Nanobody design against a Myxococcota thioredoxin domain-containing protein

Target sequence: MIELVNAERARAQTDDRQLLVYVGASWCEPCQYFHDAVDGGSLDQVFPNLRLLEFDLDRDRDRLAAAGYSSQMIPLFVAPGPDGRAGPRRTEGGIKGPGAVDNLRPRLEALLAAARADQN

Starting nanobody: DVQLVESGGGVVQPGGSLRLSCVASGYSISLYSIGWYRQAPGKEREKVAHIYRFDGIKYADSAKGRFTISRDESKNTVYLQMNSLRPEDTAAYYCRARLGLGGPHYWGQGTLVTVSS

Computed backbone of the complex, before any changes:
Amino acid sequence: MIELVNAERARAQTDDRQLLVYVGASWCEPCQYFHDAVDGGSLDQVFPNLRLLEFDLDRDRDRLAAAGYSSQMIPLFVAPGPDGRAGPRRTEGGIKGPGAVDNLRPRLEALLAAARADQN
Amino acid sequence: DVQLVESGGGVVQPGGSLRLSCVASGYSISLYSIGWYRQAPGKEREKVAHIYRFDGIKYADSAKGRFTISRDESKNTVYLQMNSLRPEDTAAYYCRARLGLGGPHYWGQGTLVTVSS
Repeated sequence: MIELVNAERARAQTDDRQLLVYVGASWCEPCQYFHDAVDGGSLDQVFPNLRLLEFDLDRDRDRLAAAGYSSQMIPLFVAPGPDGRAGPRRTEGGIKGPGAVDNLRPRLEALLAAARADQN
Repeated sequence: DVQLVESGGGVVQPGGSLRLSCVASGYSISLYSIGWYRQAPGKEREKVAHIYRFDGIKYADSAKGRFTISRDESKNTVYLQMNSLRPEDTAAYYCRARLGLGGPHYWGQGTLVTVSS
């Protein structure tokens, strides 16, 4: 997992994008709303400098735990640390219903800003 | 790098069936959202079917009830089963993978489907 995170972070940097690790699941209603927005393209303009590397809470459980990307609450967004393990900046959980994406948006903006500040 | 290779295209009569395959290399398809697109001569490329990373499936209206998208993670392959084919289904068929929000888009080279009597 760490090697994949580091490789995709390097690729994101060449595209002037900031990488976050995402963890979701098919049974997660806020995750479903988020992915519908991603697939519809509406978030591309909202987050023009974001790159997500996406994992499944159930399928990827062991490798997530080994790299420090564990949480009891999804959707989980984590900024990677310098070694590709989970860093301290994260946001977790969401709300059910059609407001799920609007709930996540300001939280992701804050996470991205905090992670950029840490790099400087 | 990610490579996508489509196969299974060919010439069939109206009412026939084809199964397209898209084999991915370099990445597990479980990490990607994958879809099938098609482009007929002189037309814009259009989405046909899409499978989300978390098993959500959507079809274009023209494909509903006739086409089925599926995946086999052990073979790193996405399939498009096309039944009750019509001349209007004649196109080059492409698979596309997307890593996630803001991720790169990977396209296959395409496989040609011709439906004619």

In the starting model, the nanobody's CDR1 meets target helix residues Leu4, Glu8 and Arg11. CDR2 lies against target His35, Asp36, Asp39 and the stretch from Glu54 to Asp60, while CDR3 reaches a hydrophobic patch of target Val38, Leu43, Phe47, Leu50 and Leu52. Numbering is sequential along each chain, and all substitutions are in the nanobody. Structures and binding changes come from computation, not laboratory measurement.

Arg53Lys/Phe54Tyr/Gly102Gln alters an arginine paired with target Asp60, a ring against target Tyr22, Ala25 and His35, and a glycine grazing target Leu50. Predicted binding is weaker than for the starting design. The mutant cannot be placed reliably, so the contacts offer no explanation.

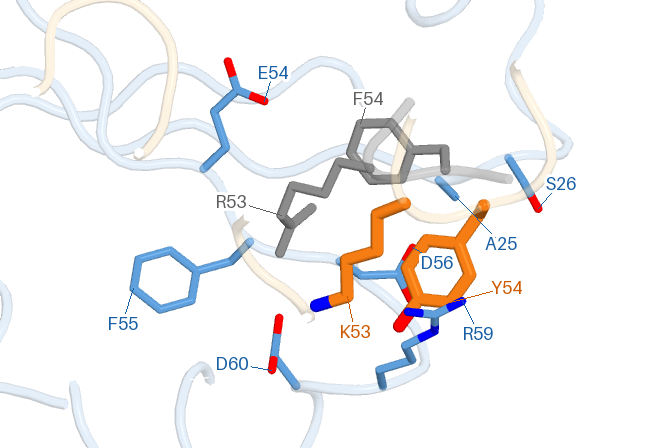
Phe54Tyr and Arg53Lys overlaid on the starting pose near target Ala25, Glu54 and Asp60, with old side chains gray, new ones orange and target residues blue. In every panel, a dashed line is a polar contact in that particular model; a bond that most other predictions lack is treated as absent in the text.

Leu99Val/Leu101Met changes one leucine that touches target Glu8 and another that fills the hydrophobic patch. Predicted binding is about the same, and the starting design remains the current lead. Val99 makes little contact, while Met101 keeps target Val38 and Leu52 and adds a backbone hydrogen bond to target Glu54, perhaps offsetting the lost packing.

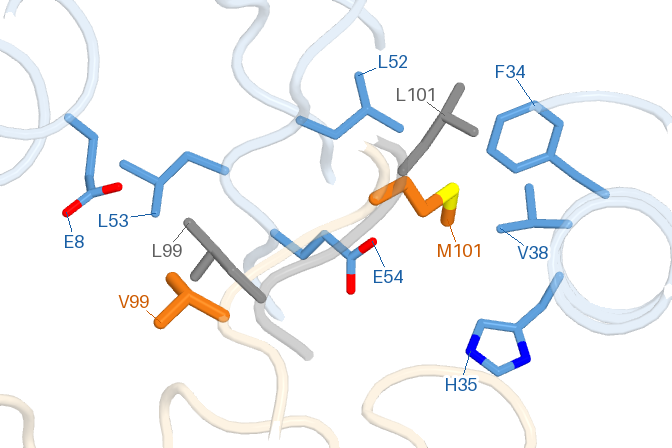
Leu101Met and Leu99Val near target Glu8, Val38 and Leu52.

Leu101Phe/Pro104Ala puts a ring at the patch and removes a proline resting against target Arg51. The predicted effect is negative. No dependable pose emerges; the ring may be too bulky, or the loop may need proline's rigidity.

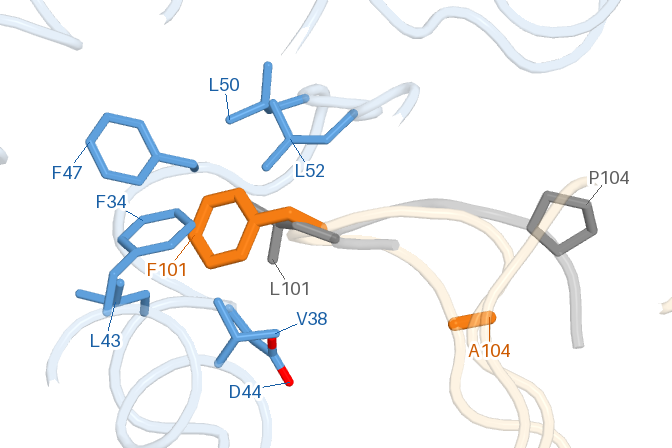
Leu101Phe and Pro104Ala near target Val38, Leu43 and Phe47.

Gly102Leu/Gly103Arg replaces two glycines that only brush the target around Arg51. This mutant has weaker predicted binding and no settled placement. Glycine allows backbone angles other residues resist, which this turn may require.

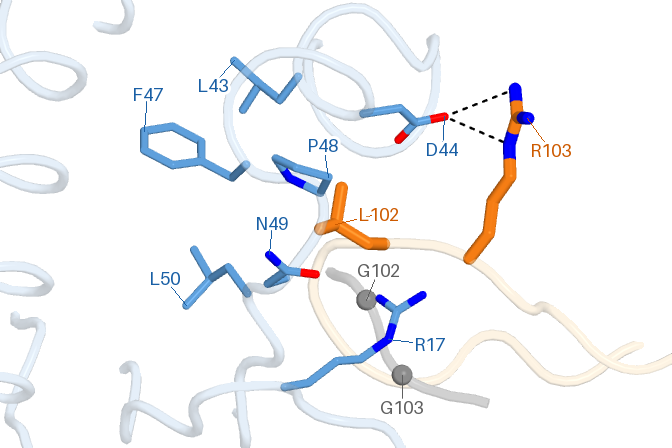
Gly102Leu and Gly103Arg near target Arg17, Asp44 and Leu50.

Phe54Ala/Leu101Ile removes the ring beside target Tyr22 and His35 and reshapes the side chain in the patch. The predicted effect is positive, making this the current lead. The pose shifts, with Ile101 still covering most of the patch but moving its backbone hydrogen bond from target Leu52 to Leu50. Ala54 touches target Tyr22 and Glu54. Nanobody Tyr32 gains a hydrogen bond to target Glu8 and Lys47 a salt bridge to target Asp36, while Glu73 loses one to target Arg59. The smaller alanine may let the loops reseat, though neither substitution is tested alone.

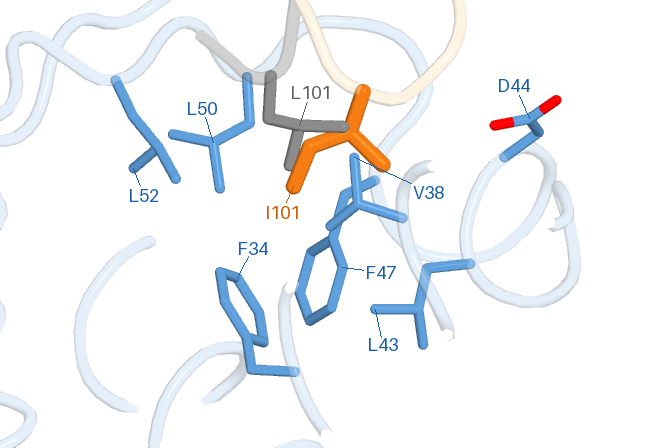
Leu101Ile among target Val38, Leu43, Phe47 and Leu50.

On this new lead, Tyr52Ile/Gly100Leu changes a tyrosine that lies against target His35 and hydrogen-bonds to target Asp39, plus a glycine skimming target Leu50 and Arg51. Predicted binding is much weaker, with the placement uncertain. Isoleucine cannot supply the hydroxyl bond, and leucine may crowd the target strand.

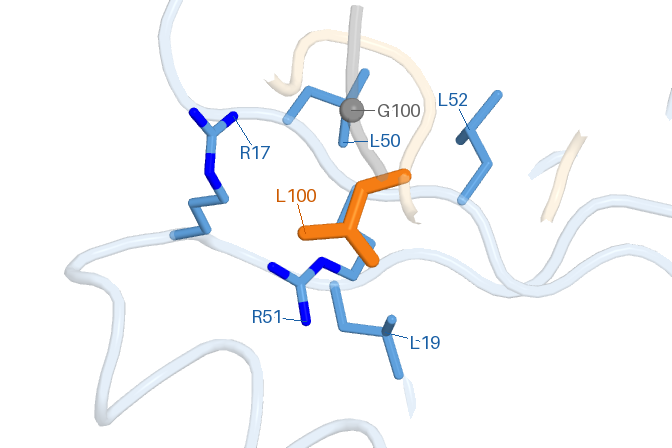
Gly100Leu overlaid on the lead's pose beside target Leu50, Arg51 and Leu52.

Tyr32Asp/Tyr52Met replaces the tyrosines bonded to target Glu8 and Asp39, respectively. The predicted effect is negative. Asp32 hardly reaches the target, and Met52 retains only target His35. Losing both rings and their hydrogen bonds probably outweighs a new salt bridge from nanobody Arg96 to target Asp39.

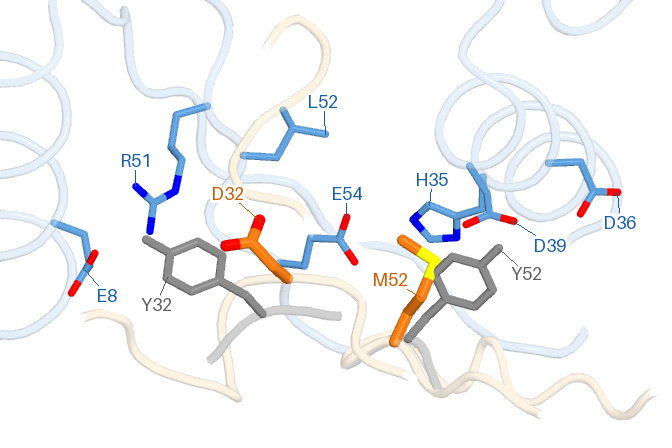
Tyr32Asp and Tyr52Met near target Glu8, His35 and Asp39.

In Arg53Gly/Gly102Asn, the arginine being replaced contacts target Glu54, Phe55 and Asp60, and the glycine has a backbone hydrogen bond to target Phe47. Predicted binding is weaker. Asn102 finds contacts with target Arg17, Asp44, Phe47 and Pro48, but the pose shifts and nanobody Tyr32 leaves target Glu8. Gly53 makes almost no contact, so the missing Asp60 salt bridge is a plausible cost.

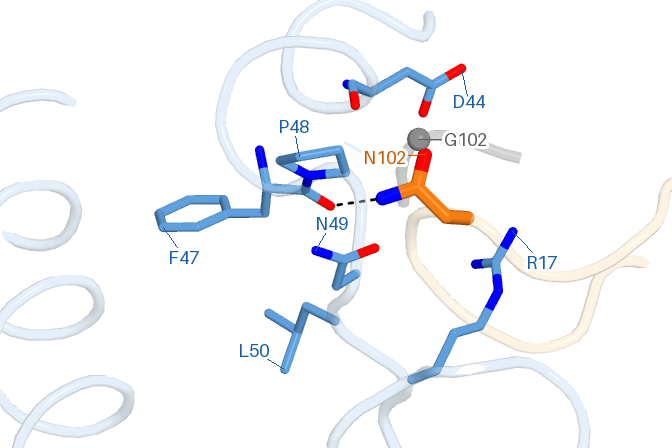
Gly102Asn near target Arg17, Asp44, Phe47 and Pro48.

Leu31Ala/Tyr52Ser/Asp55Ser shrinks a leucine touching target Leu4, the tyrosine at target Asp39, and an aspartate hydrogen-bonded to target Tyr22, Ala25 and His35. The result is weaker predicted binding. Ala31 gains a backbone bond to target Glu54 and Ser55 one to target Gln32, but Ser52 is left with only faint contacts. The lost tyrosine and aspartate interactions likely outweigh these gains.

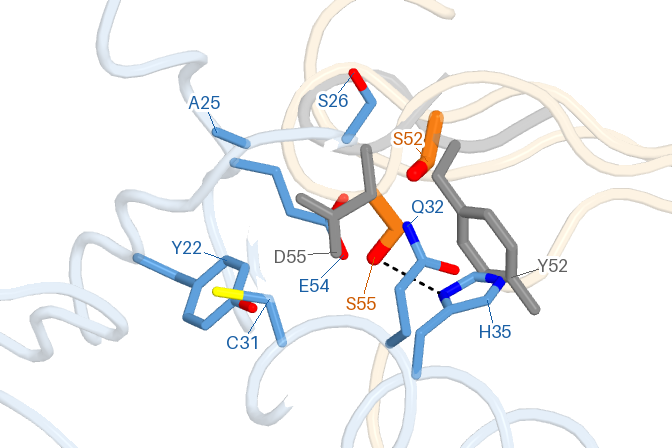
Asp55Ser and Tyr52Ser near target Tyr22, Gln32 and His35.

Gly26Leu/Gly103Ser adds side chains to a glycine with no steady contact and one whose backbone bonds to target Arg17. The predicted effect is strongly negative. Without a trustworthy pose the cause is unclear, although either loop may depend on glycine's flexibility.

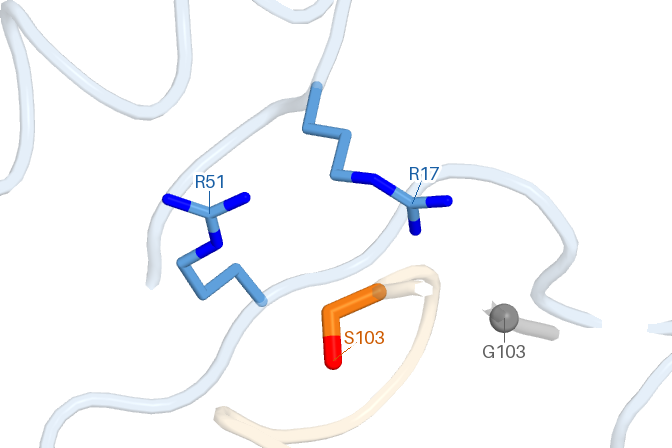
Gly103Ser overlaid on the lead's pose near target Arg17 and Arg51.

Tyr32Phe/Gly102Asn removes the hydroxyl from the ring at target Glu8 and replaces the glycine bonded to target Phe47. Predicted binding is far weaker, and the model finds no convincing arrangement. Asn102 also appeared in an earlier weaker mutant, so Phe32 need not be responsible.

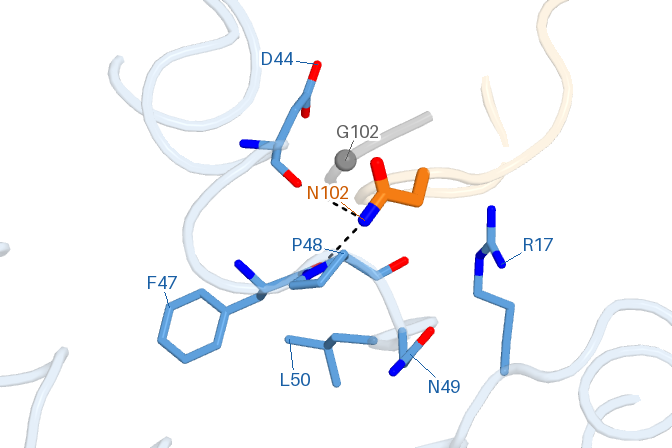
Gly102Asn beside target Asp44, Phe47 and Leu50.

Lys58Leu/Gly102Asn combines the same glycine substitution with replacement of a lysine that pairs with target Asp36. Here the predicted effect is large and negative, with no reliable pose. Leucine cannot form the salt bridge, which may compound strain in CDR3.

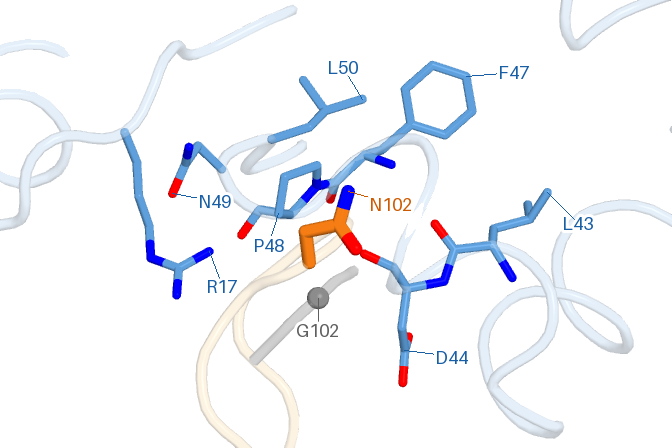
Gly102Asn overlaid on the lead's pose near target Leu43, Asp44 and Phe47.

Tyr32Ser/Gly102Ser puts serine in place of both the ring at target Glu8 and Arg51 and the glycine at target Phe47. Predicted binding is much weaker and the placement doubtful. Even a small side chain may disturb the turn at 102, though the missing ring could matter as much.

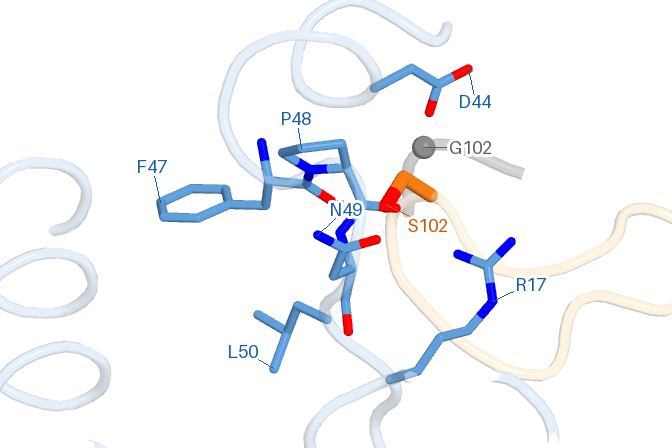
Gly102Ser near target Arg17, Phe47 and Pro48.

Leu31Gly/Tyr32Phe/Gly56Asn changes the residues at target Leu4 and Glu8, along with a glycine just brushing target Ser26. Predicted binding is much stronger, and this mutant becomes the current lead. Gly31 forms a backbone-to-backbone hydrogen bond with target Glu54, Phe32 now lies against target Val38, Leu52 and Glu54, and Asn56 hydrogen-bonds to target His35. Nanobody Gly26 and His50 gain bonds to target Arg11 and Asp39, respectively, while Lys47 loses its salt bridges. Removing the leucine may let CDR1 approach the strand and seat a nonpolar ring in the patch, but the three substitutions share the credit.

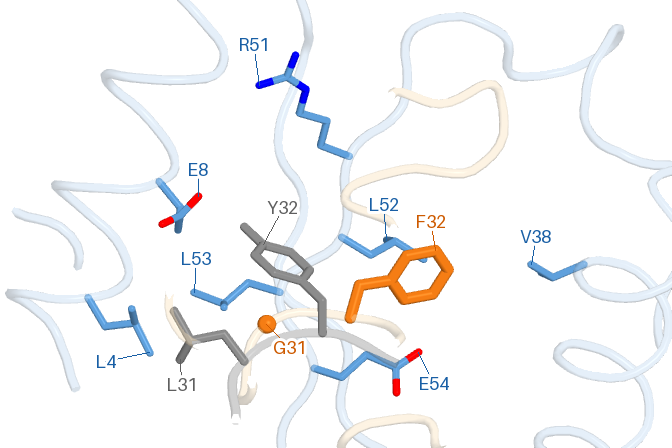
Tyr32Phe and Leu31Gly near target Val38, Leu52 and Glu54.

Built on that lead, Arg98Leu/Gly100Trp/Ile101Leu replaces an arginine that contacts target Val38 and pairs with target Asp44, a glycine alongside the target strand, and the isoleucine in the patch. The predicted effect is strongly negative, and no pose is well supported. Leu101 was accommodated in the starting design, so the lost charge and the bulky tryptophan are likelier causes.

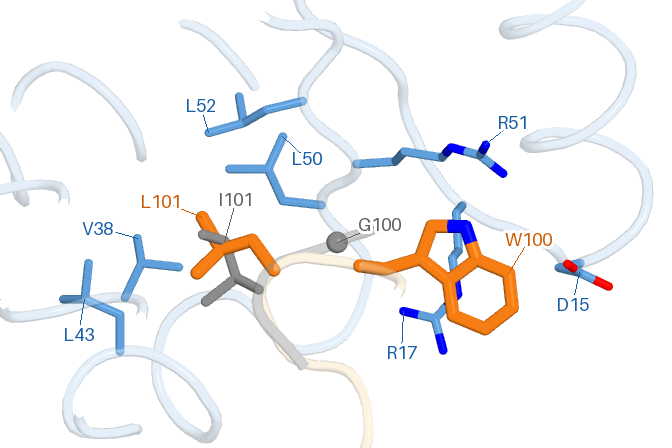
Ile101Leu and Gly100Trp near target Val38, Leu50 and Arg51.

Ser30Gly/Gly31Glu/Arg53Lys changes a serine lightly touching target Leu53, the glycine bonded to target Glu54, and the arginine paired with target Asp60. Far weaker binding is predicted. Neither Gly30 nor Glu31 holds a steady contact, Lys53 keeps only target Glu54, and nanobody Phe32 leaves the patch. Glutamate may push CDR1 away from an already acidic surface, while lysine fails to preserve the salt bridge.

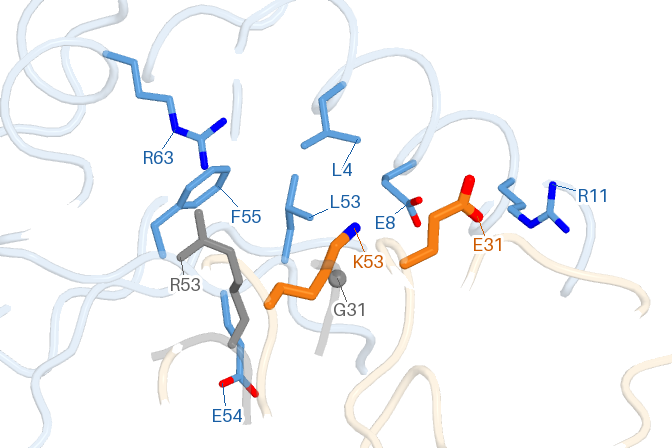
Arg53Lys and Gly31Glu near target Glu8, Glu54 and Phe55.

Gly31Arg/Phe32Tyr/Gly100Tyr enlarges the glycine at target Glu54, the ring at target Val38 and Leu52, and the glycine beside target Arg51. Predicted binding is much weaker, with no credible placement. Crowding along the target strand is a plausible cause, but the substitutions cannot be separated.

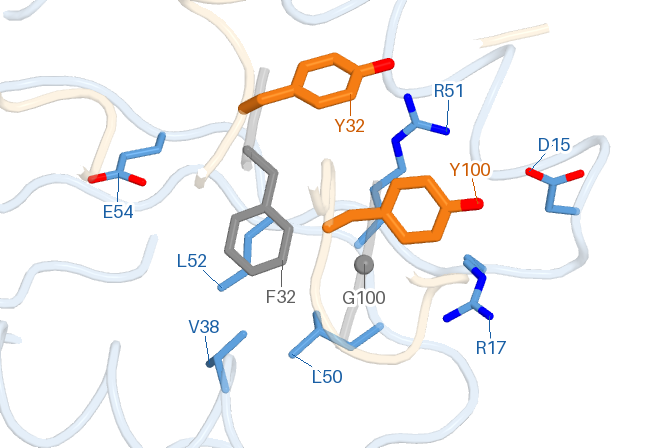
Gly100Tyr and Phe32Tyr near target Val38, Arg51 and Leu52.

The best design overall carries Leu31Gly/Tyr32Phe/Phe54Ala/Gly56Asn/Leu101Ile. Its predicted binding is much stronger than the starting nanobody's, and the modelled interface is moderately confident.

Final nanobody: DVQLVESGGGVVQPGGSLRLSCVASGYSISGFSIGWYRQAPGKEREKVAHIYRADNIKYADSAKGRFTISRDESKNTVYLQMNSLRPEDTAAYYCRARLGIGGPHYWGQGTLVTVSS

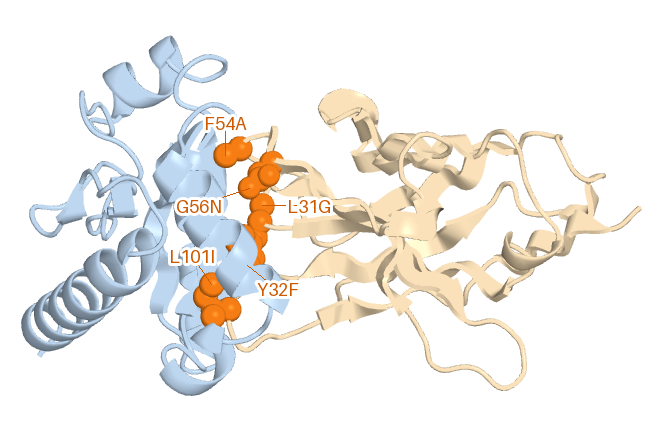
The whole final complex, with the target pale blue, the nanobody pale orange and side chains that differ from the start as orange spheres.

The predictions favor a binder that covers the target's Val38, Leu43, Phe47, Leu50 and Leu52 patch with a medium aliphatic side chain at 101 and phenylalanine at 32. They also favor backbone hydrogen bonds from nanobody Gly31, Leu99, Ile101 and Gly102 to target Glu54, Leu52, Leu50 and Phe47, respectively, with a small residue at nanobody position 54. Around this core, nanobody Arg53, Lys58 and Arg98 supply positive charges for target Asp60, Asp36 and Asp44, while Tyr52 and Asn56 offer hydrogen bonds to target Asp39 and His35.

The predictions argue against replacing those charges or Tyr52, putting a long charged side chain at 31, or adding side chains at Gly100, Gly102 and Gly103, where light contact does not appear to mean spare room. Every mutant combines substitutions, so these preferences for individual positions remain inferences.